The target is a ParA family protein from the Rhizobium/Agrobacterium group.

Target sequence: MTIVYGTMSSKGGAGKTTLATIIAGEYAIADKRVLLIDADPSQNLQAWWTLSGEKKKQPENTDFISALTVAVLENIMTQRKSDYDVIIVDTAGRDSIVLSEILNYADLILTPIQPAKREIDAAHSAAETIADYNDEHSRKVAHLVVRTRIKVTDRHSDNYRFIRPFIEHLRTAGGMESTRLLDAELYERNVYREIANGYGTVQMQEITDGVKKARLEVIALLREIESHIPAHKLEAA

Starting minibinder sequence: DKKKELKKMFKEFYKLLKKAKKTGSEEDEEELTELFFAIYDFFNENFPDDPELRKELNEVLSLFFKWWIKR

In silico complex, binder last:
């Protein structure tokens, strides 16, 4: 049983790359077979993969494919999916040509959010897109919103404080019941920024105090993400 | 009585929402926003599992974010 994750935002950014590499890194150190698919026209995940390869920092047990068309993505999902325990697909969101094809296979979608109005609007757009897809296709693809690049001082800002009640509003009045805000969040950390620039995964980094703190956040985040995956898919892996 | 206090906060929210919509002033919008956060926090601290108060909270959320989006 292959678990299929999507990472989605309507704006290109390091937050999606960070989430994709966090998930890939944890499964790779757990000796799972991982496929990364870059389906975002911005190709930020491809850039990360290429730069990491130049530094000999590509995670083990991990393959990478760029898939910018429905035909390419469909071929991968029909012909190669069973070769992997986990597939992670990075997508641009609402404007993506391949979005419906990704949602046909995804078990859940992850959207990063920073505490800013534009980020809240982008998460809203992603939630609408997934709700519309689920309604049209009689599907229940889960959508998990993850707060990222959080500074300690953000916790007092209006933008941070709006996120949870806003997601609750979308679920109740907006009909976007598949969208949830995770309790786990990622602080703003140098290690995440370095990794987004092609330094592999957090799990591959030399242990410092900063890396140790990042590793604990990552473990907590993936544990919460997996609580939204059907148990039979986790056990089969 | 914390339920009585929350119900008073709901009533003040509706009053402040009308005022902020009418005046459009920064002071009224800030007062509304802080009351909104106070209501949200108070509910979650004291009544997280109360379905009737949850329905009232959801109405407050809906009205607040409909206003907030249009600003």
């Amino acid at each position: 049983m292959t678990i299929v994750y999507g990472t989605m935002s309507s704006k290109g950014g390091a937050g999606k790359t960070t989430l994709a590499t966090i998930i890939a890194g944890e499964y790779a150190i757990a000796d799972k077979r991982v496929l990364l698919i870059d389906a975002d026209p911005s190709q930020n995940l491809q850039a990360w993969w290429t730069l990491s390869g130049e530094k000999k920092k590509q995670p083990e047990n991990t393959d990478f494919i760029s898939a910018l068309t429905v035909a390419v993505l469909e071929n991968i999902m029909t012909q190669r999916k069973s070769d992997y325990d986990v597939i992670i697909v990075d997508t641009a969101g609402r404007d993506s040509i391949v979005l419906s094809e990704i949602l046909n296979y995804a078990d859940l979608i992850l959207t990063p959010i920073q505490p800013a109005k534009r980020e809240i609007d982008a998460a809203h757009s992603a939630a609408e897109t997934i709700a519309d897809y689920n309604d049209e296709h009689s599907r229940k693809v889960a959508h998990l919103v993850v707060r990222t690049r959080i500074k300690v001082t953000d916790r007092h800002s209006d933008n941070y404080r709006f996120i949870r009640p806003f997601i609750e509003h979308l679920r109740t009045a907006g009909g976007m019941e598949s969208t949830r805000l995770l309790d786990a969040e990622l602080y703003e950390r140098n290690v995440y920024r370095e990794i987004a620039n092609g330094y592999g995964t957090v799990q591959m980094q030399e242990i410092t105090d900063g890396v140790k703190k990042a590793r604990l956040e990552v473990i907590a985040l993936l544990r919460e993400i997996e609580s939204h995956i059907p148990a039979h898919k986790l056990e089969a892996a | 009585d914390k339920k009585k206090e929350l119900k008073k906060m709901f009533k003040e929210f509706y009053k402040l929402l009308k005022k902020a919509k009418k005046t459009g002033s920064e002071e009224d919008e800030e007062e509304l926003t802080e009351l909104f956060f106070a209501i949200y926090d108070f509910f979650n601290e004291n009544f997280p599992d109360d379905p009737e108060l949850r329905k009232e909270l959801n109405e407050v959320l809906s009205l607040f974010f409909k206003w907030w989006i249009k600003r």

All structures and effects reported here are computed, each effect resting on an assessment of a predicted interface rather than on measurement.

## Mutant 1: positions 36 and 40

The variant carrying p.Phe36Trp and p.Tyr40Phe is predicted to be strongly affinity-lowering relative to the starting design, the initial baseline. Both mutations lie in binder helix 2. Trp36 keeps the contact with target Pro165 and adds Phe162. Phe40 also remains on Pro165, but loses both the hydrogen bond and the packing that tyrosine makes with target Glu168. Disengagement from Glu168 may contribute to the decline, although the mutations are not tested separately. Neither is retained.

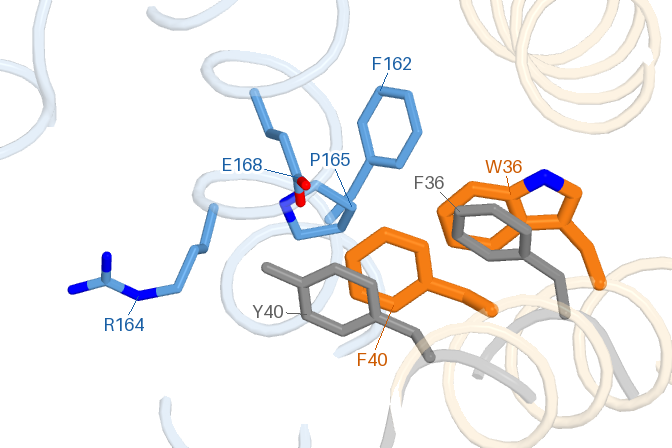
Mutations p.Tyr40Phe and p.Phe36Trp near target Phe162, Pro165 and Glu168, with old side chains in gray, new ones in orange and target residues in blue. The close-ups each come from a single predicted structure, whose polar contacts are dashed; the text counts only contacts that most of the models share.

## Mutant 2: positions 54 and 61

What p.Arg54Tyr and p.Leu61Gln do, in essence, is sharply reduce predicted binding. In binder helix 3, Arg54 forms a salt bridge with target Glu168, which the uncharged tyrosine exchanges for a hydrogen bond to Thr172. Leu61 rests against target Glu168 and His169, whereas the polar glutamine keeps only His169. Both positions thus release Glu168, plausibly at a cost, and the baseline stands.

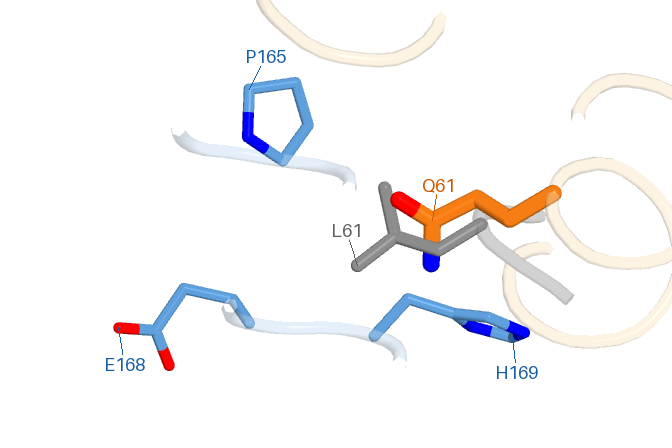
Mutation p.Leu61Gln beside target Pro165, Glu168 and His169.

## Mutant 3: positions 37 and 62

With p.Phe37Asn and p.Ser62Ala, the modelled complex seems more tightly bound. Binder Phe37 lies against target Asp158, Arg161 and Phe162, a partly charged surface. The smaller asparagine stays on Arg161 and forms a hydrogen bond to Asp158. Position 62 only grazes target His169 and Ala173, as either serine or alanine.

Nearby, binder Asp41 replaces Glu34 as the salt-bridge partner of Arg161, and Glu34 no longer sits near the like-charged Asp158. Binder Phe36 gains contact with Phe162, and Trp68 a backbone hydrogen bond to target Lys117. Improved charge pairing may explain the gain, though neither mutation is isolated. Both enter the baseline.

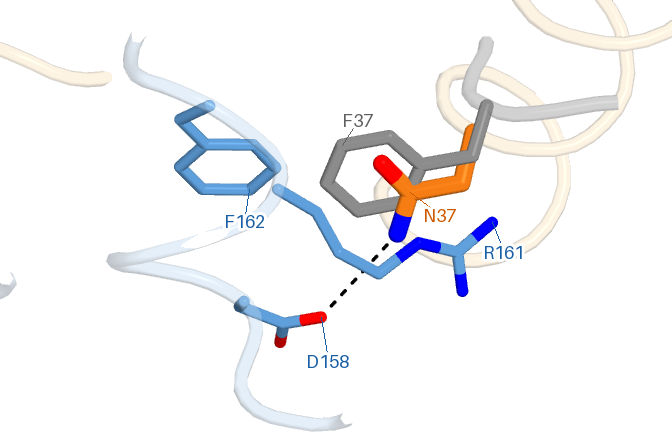
Mutation p.Phe37Asn beside target Asp158, Arg161 and Phe162.

## Mutant 4: positions 33, 37 and 40

The variant combining p.Thr33Ile, p.Asn37Leu and p.Tyr40Trp is predicted to be affinity-preserving. Binder Ile33 touches target Phe162 as threonine does. Leu37 gives up the hydrogen bond to Asp158 but lies against Arg161 and Phe162. Trp40 loses the hydrogen bond to Glu168, yet its larger ring still covers Pro165 and Glu168 and extends to Arg164. Added packing may offset the lost polar interactions. The baseline is kept.

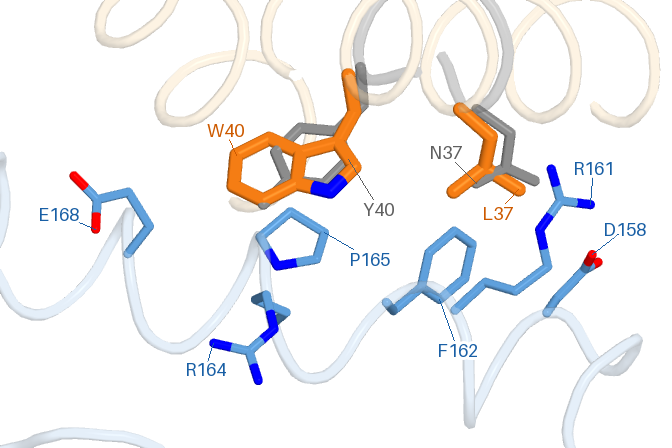
Mutations p.Tyr40Trp and p.Asn37Leu with target Asp158, Arg161, Phe162, Arg164, Pro165 and Glu168.

## Mutant 5: positions 40, 41 and 65

Together, p.Tyr40Arg, p.Asp41Glu and p.Phe65Val greatly reduce predicted binding. The binder cannot be placed reliably, so only the former contacts are informative. Binder Phe65 lies against target Phe162, Pro165, Phe166 and His169, a ring-rich patch that valine is probably too small to fill. The mutant also removes the aromatic ring over Pro165 and Glu168 and lengthens the partner of Arg161. It is discarded.

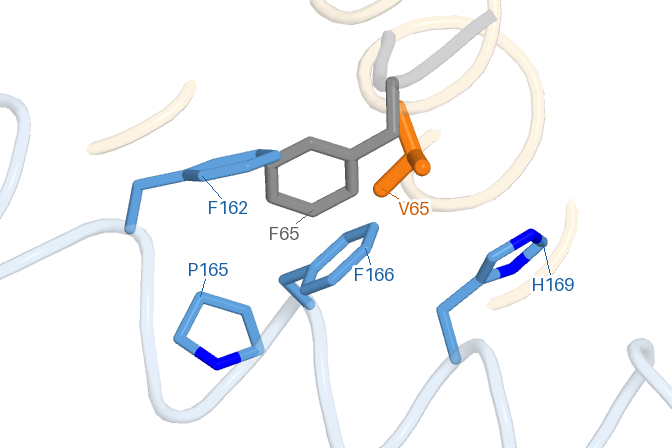
Mutation p.Phe65Val with target Phe162, Pro165, Phe166 and His169.

## Mutant 6: positions 41 and 58

With p.Asp41Glu and p.Asn58Gln, the predicted complex seems more loosely bound. Each binder side chain grows by a methylene group and keeps its partner: Glu41 pairs with target Arg161, and Gln58 touches Thr172. Packing against target Glu168 passes from binder Tyr40 to Leu61. These small shifts do not clearly explain the loss, and the baseline remains.

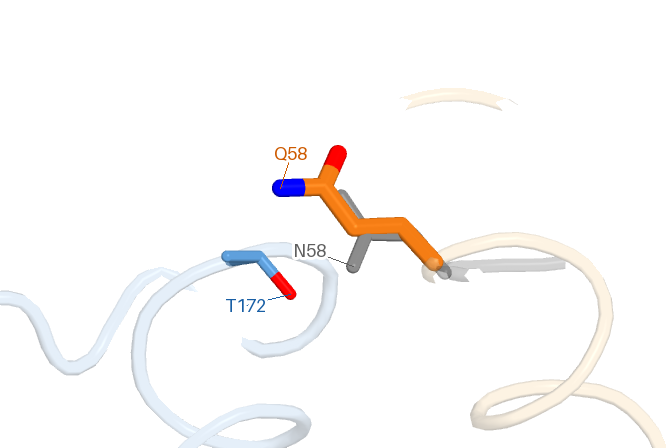
Mutation p.Asn58Gln next to target Thr172.

## Mutant 7: positions 40, 58 and 65

The combination of p.Tyr40Val, p.Asn58Leu and p.Phe65Met is predicted to be strongly affinity-lowering, and yields no dependable binding geometry. The new residues are all hydrophobic, but valine lacks the reach of Tyr40 toward target Glu168, and flexible methionine lacks the flat face that Phe65 offers the patch around Phe166. Shape may therefore matter as well as hydrophobicity. The effect of leucine at the Thr172 contact cannot be separated, and nothing is retained.

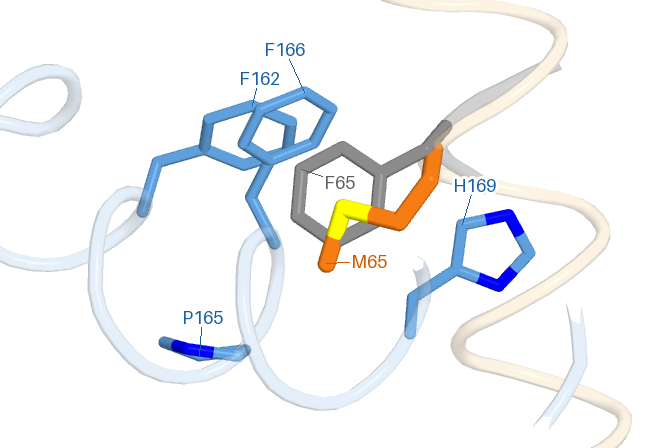
Mutation p.Phe65Met with target Phe162, Pro165, Phe166 and His169.

## Mutant 8: positions 37, 41 and 58

The net effect of p.Asn37Asp, p.Asp41Gln and p.Asn58Ser is to reduce predicted binding. Binder Asp37 forms a salt bridge with target Arg161 and touches Phe162, but loses the hydrogen bond to Asp158. Neutral Gln41 has no persistent partner, and the short Ser58 scarcely reaches Thr172. Binder Glu34 returns to Arg161, again approaching Asp158. Negative charge gathered near that target aspartate may outweigh the new salt bridges. The baseline is unchanged.

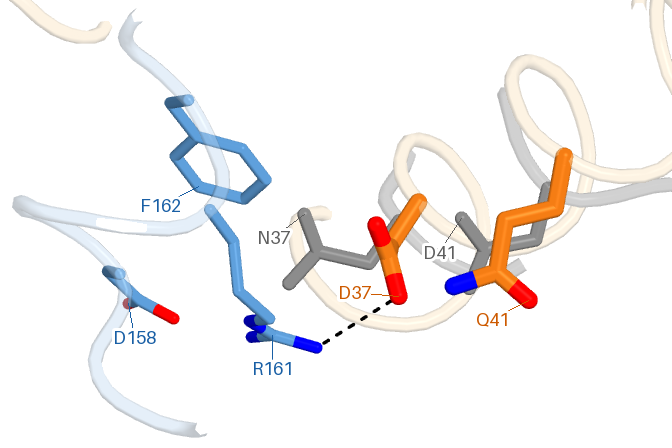
Mutations p.Asn37Asp and p.Asp41Gln beside target Asp158, Arg161 and Phe162.

## Mutant 9: positions 54 and 61

With p.Arg54Tyr and p.Leu61Glu, the modelled complex seems far more loosely bound, and its arrangement is uncertain. The positive partner of target Glu168 is removed, while the leucine against His169 becomes an acid that could repel Glu168. The result echoes mutant 2, but because both carry Tyr54, the two positions remain confounded. The mutant is set aside.

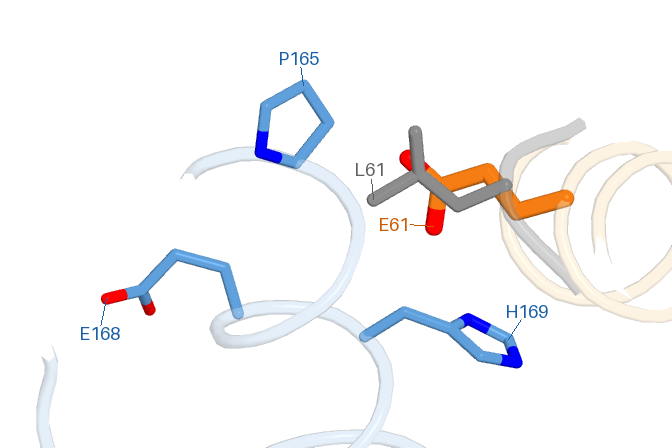
Mutation p.Leu61Glu near target Pro165, Glu168 and His169.

## Mutant 10: positions 68 and 71

The variant bearing p.Trp68Tyr and p.Arg71Asp is predicted to be strongly affinity-lowering. Near the end of binder helix 3, Trp68 spans target Lys117, Ile120 and Phe162. The smaller tyrosine keeps the backbone hydrogen bond to Lys117 and adds a hydrogen bond to Asn159, but loses Ile120. The terminal Asp71 forms no lasting contact, and the backbone hydrogen bonds from binder positions 69 and 71 to Lys117 disappear. Reduced nonpolar coverage and a loosened terminus may both contribute. The baseline holds.

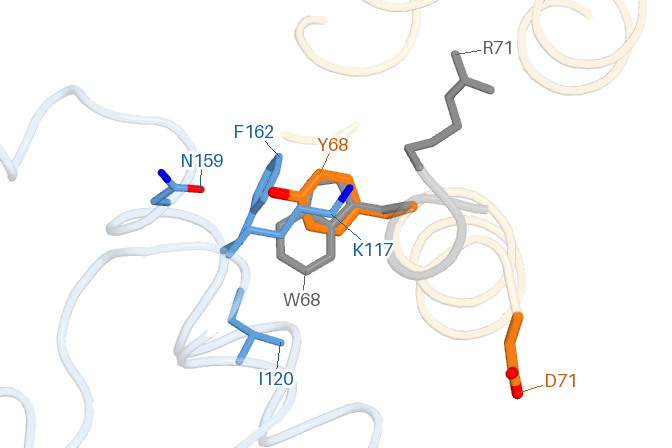
Mutations p.Trp68Tyr and p.Arg71Asp with target Lys117, Ile120, Asn159 and Phe162.

## Mutant 11: positions 40, 58 and 71

What p.Tyr40Trp, p.Asn58Ile and p.Arg71Ser do is boost predicted binding. Binder Trp40 again trades the hydrogen bond to target Glu168 for broader packing across Arg164, Pro165 and Glu168. Ile58 keeps the contact with Thr172, whose methyl group may suit a nonpolar neighbour. Ser71 preserves the backbone hydrogen bond to Lys117, which evidently needs no arginine. Binder Leu61 regains Glu168, while Ile69 loses its backbone bond to Lys117.

Better packing is a reasonable interpretation, but Trp40 also occurs in the neutral mutant 4, and no single mutation can be credited. All three join the baseline.

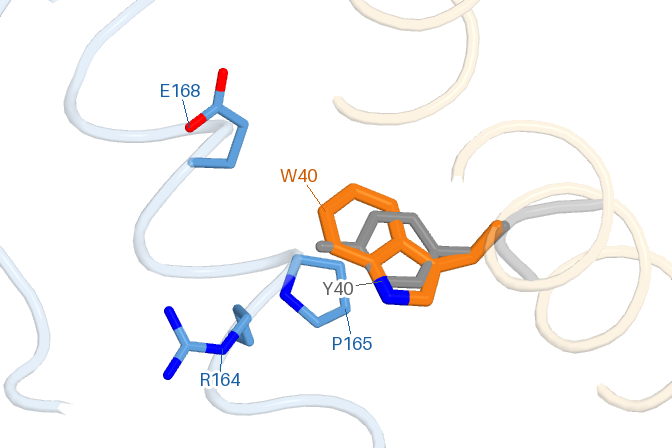
Mutation p.Tyr40Trp against target Arg164, Pro165 and Glu168.

## Mutant 12: positions 29, 48 and 69

With p.Glu29Gly, p.Pro48Lys and p.Ile69Phe, the predicted complex seems about as tightly bound. Binder positions 29, in helix 2, and 48, in a loop, make no sustained target contact before or after. Ile69 touches target Phe166, and phenylalanine additionally reaches Lys117 and Asp121, charged residues that may reward a ring only weakly. The baseline is retained.

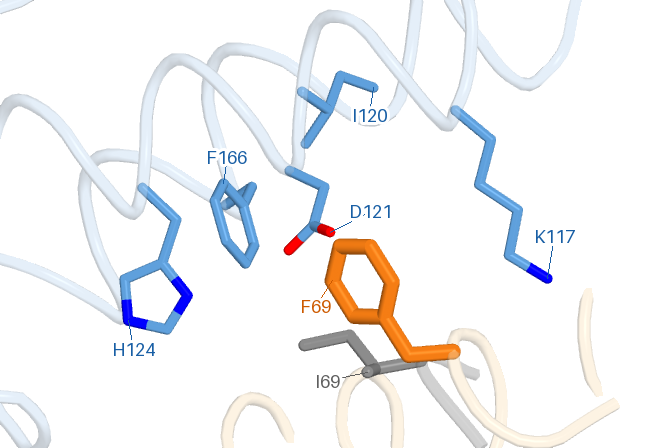
Mutation p.Ile69Phe among target Lys117, Ile120, Asp121, His124 and Phe166.

## Mutant 13: positions 35, 48 and 69

The variant with p.Leu35Ile, p.Pro48Lys and p.Ile69Phe is predicted to be affinity-preserving. Binder positions 35 and 48 do not engage the target in either form. Phe69 now meets target Ile120 as well as Lys117, Asp121 and Phe166, while binder Asn37 loses its hydrogen bond to Asp158. As in mutant 4, that bond appears dispensable where packing is added. The baseline stays.

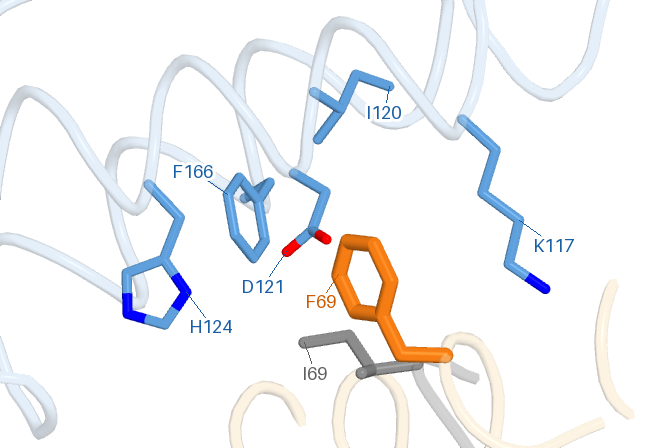
Mutation p.Ile69Phe with target Lys117, Ile120, Asp121, His124 and Phe166.

## Mutant 14: positions 61, 64 and 68

Jointly, p.Leu61Gly, p.Phe64Tyr and p.Trp68Tyr sharply reduce predicted binding, leaving no trustworthy model of the complex. Glycine removes the side chain that lies on target Glu168 and His169, and may destabilize binder helix 3. Tyr64 brings a hydroxyl to a nonpolar contact with Phe162, and Tyr68 shrinks the ring that reaches Ile120. Any of these could contribute, and none is adopted.

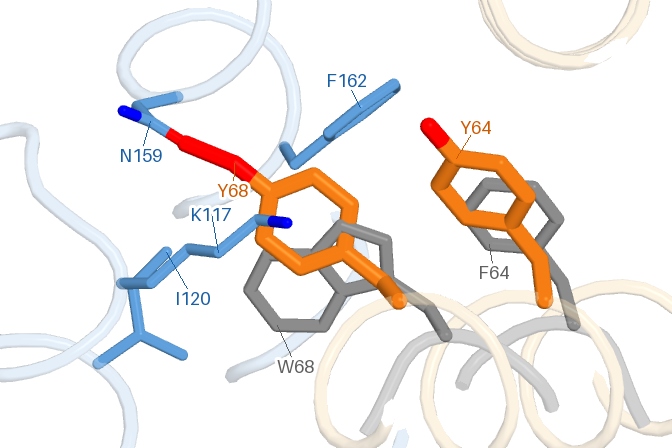
Mutations p.Trp68Tyr and p.Phe64Tyr near target Lys117, Ile120, Asn159 and Phe162.

## Mutant 15: positions 44, 54 and 69

With p.Asn44Thr, p.Arg54Lys and p.Ile69Phe, the modelled complex seems about as tightly bound. Binder position 44 has no stable partner with either residue. Lys54 preserves the salt bridge with target Glu168, suggesting that either basic side chain can serve. Phe69 again adds Lys117 and Asp121 to its Phe166 contact, and binder Asn37 again releases Asp158. The baseline is not replaced.

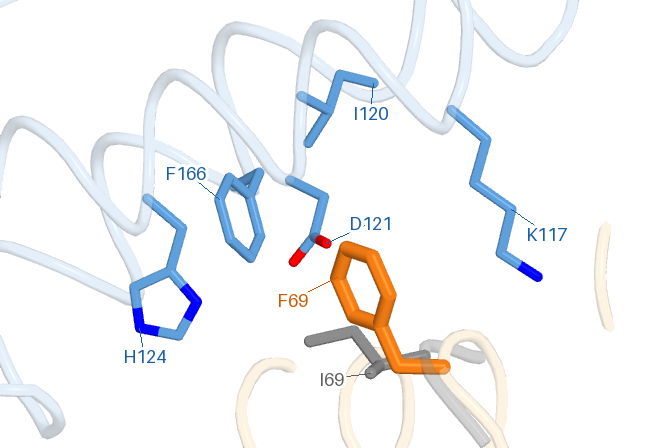
Mutation p.Ile69Phe beside target Lys117, Ile120, Asp121, His124 and Phe166.

## Mutant 16: positions 36, 61 and 65

The variant comprising p.Phe36Trp, p.Leu61Lys and p.Phe65Ser is predicted to be strongly affinity-lowering, with no reliable placement of the binder. Tryptophan enlarges the side chain against target Phe162 and Pro165, and lysine puts a charge where leucine meets Glu168 and His169. Serine probably leaves the patch beneath Phe65 largely uncovered. The mutations cannot be separated, and all are dropped.

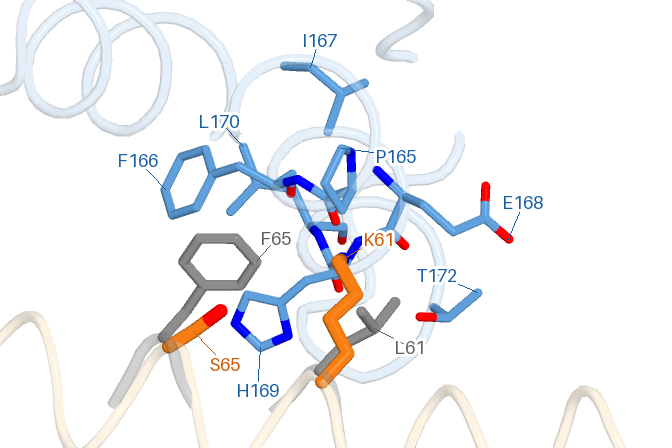
Mutations p.Leu61Lys and p.Phe65Ser, laid onto the baseline's pose, with target Pro165, Phe166, Glu168, His169 and Thr172.

## Requirements of the target surface

The best design overall is mutant 11, which carries p.Phe37Asn, p.Tyr40Trp, p.Asn58Ile, p.Ser62Ala and p.Arg71Ser. Its interface is modelled with confidence, and it is predicted to bind better than the starting design.

Final sequence: DKKKELKKMFKEFYKLLKKAKKTGSEEDEEELTELFNAIWDFFNENFPDDPELRKELIEVLALFFKWWIKS

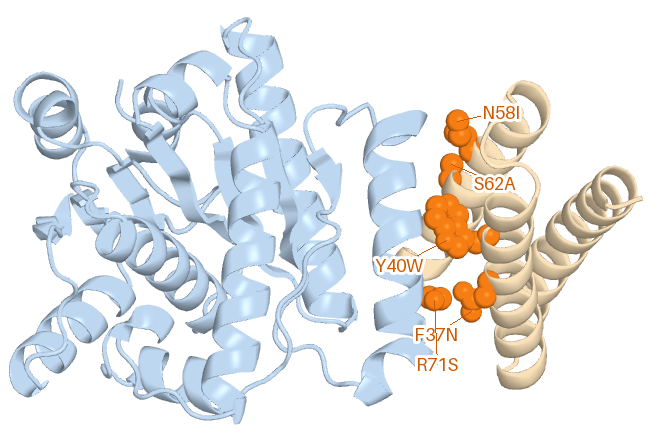
The final complex, with the target in pale blue, the binder in pale orange and side chains that differ from the start as orange spheres.

The predictions favor a hydrophobic, largely aromatic binder face over the helical target surface formed by Phe162, Pro165, Phe166 and His169. Binder Phe65 contacts this whole patch, flanked by Phe36, Leu61 and Phe64, while Trp68 extends the coverage to target Ile120 and Lys117. Position 40 appears to need a ring that reaches Glu168, as tyrosine and tryptophan do. Isoleucine is compatible with the contact between position 58 and Thr172, and position 69 accepts isoleucine or phenylalanine against Phe166.

Around this core, the predictions favor a basic residue at binder position 54 for target Glu168, aspartate at 41 for Arg161, a modest uncharged residue at 37, and a terminus that keeps its backbone hydrogen bond to Lys117. They disfavor acidic side chains near target Asp158 or Glu168, smaller or polar replacements for binder Leu61, Phe65 and Trp68, and tryptophan at 36. Because every mutant combines several mutations, these preferences remain inferences from combinations.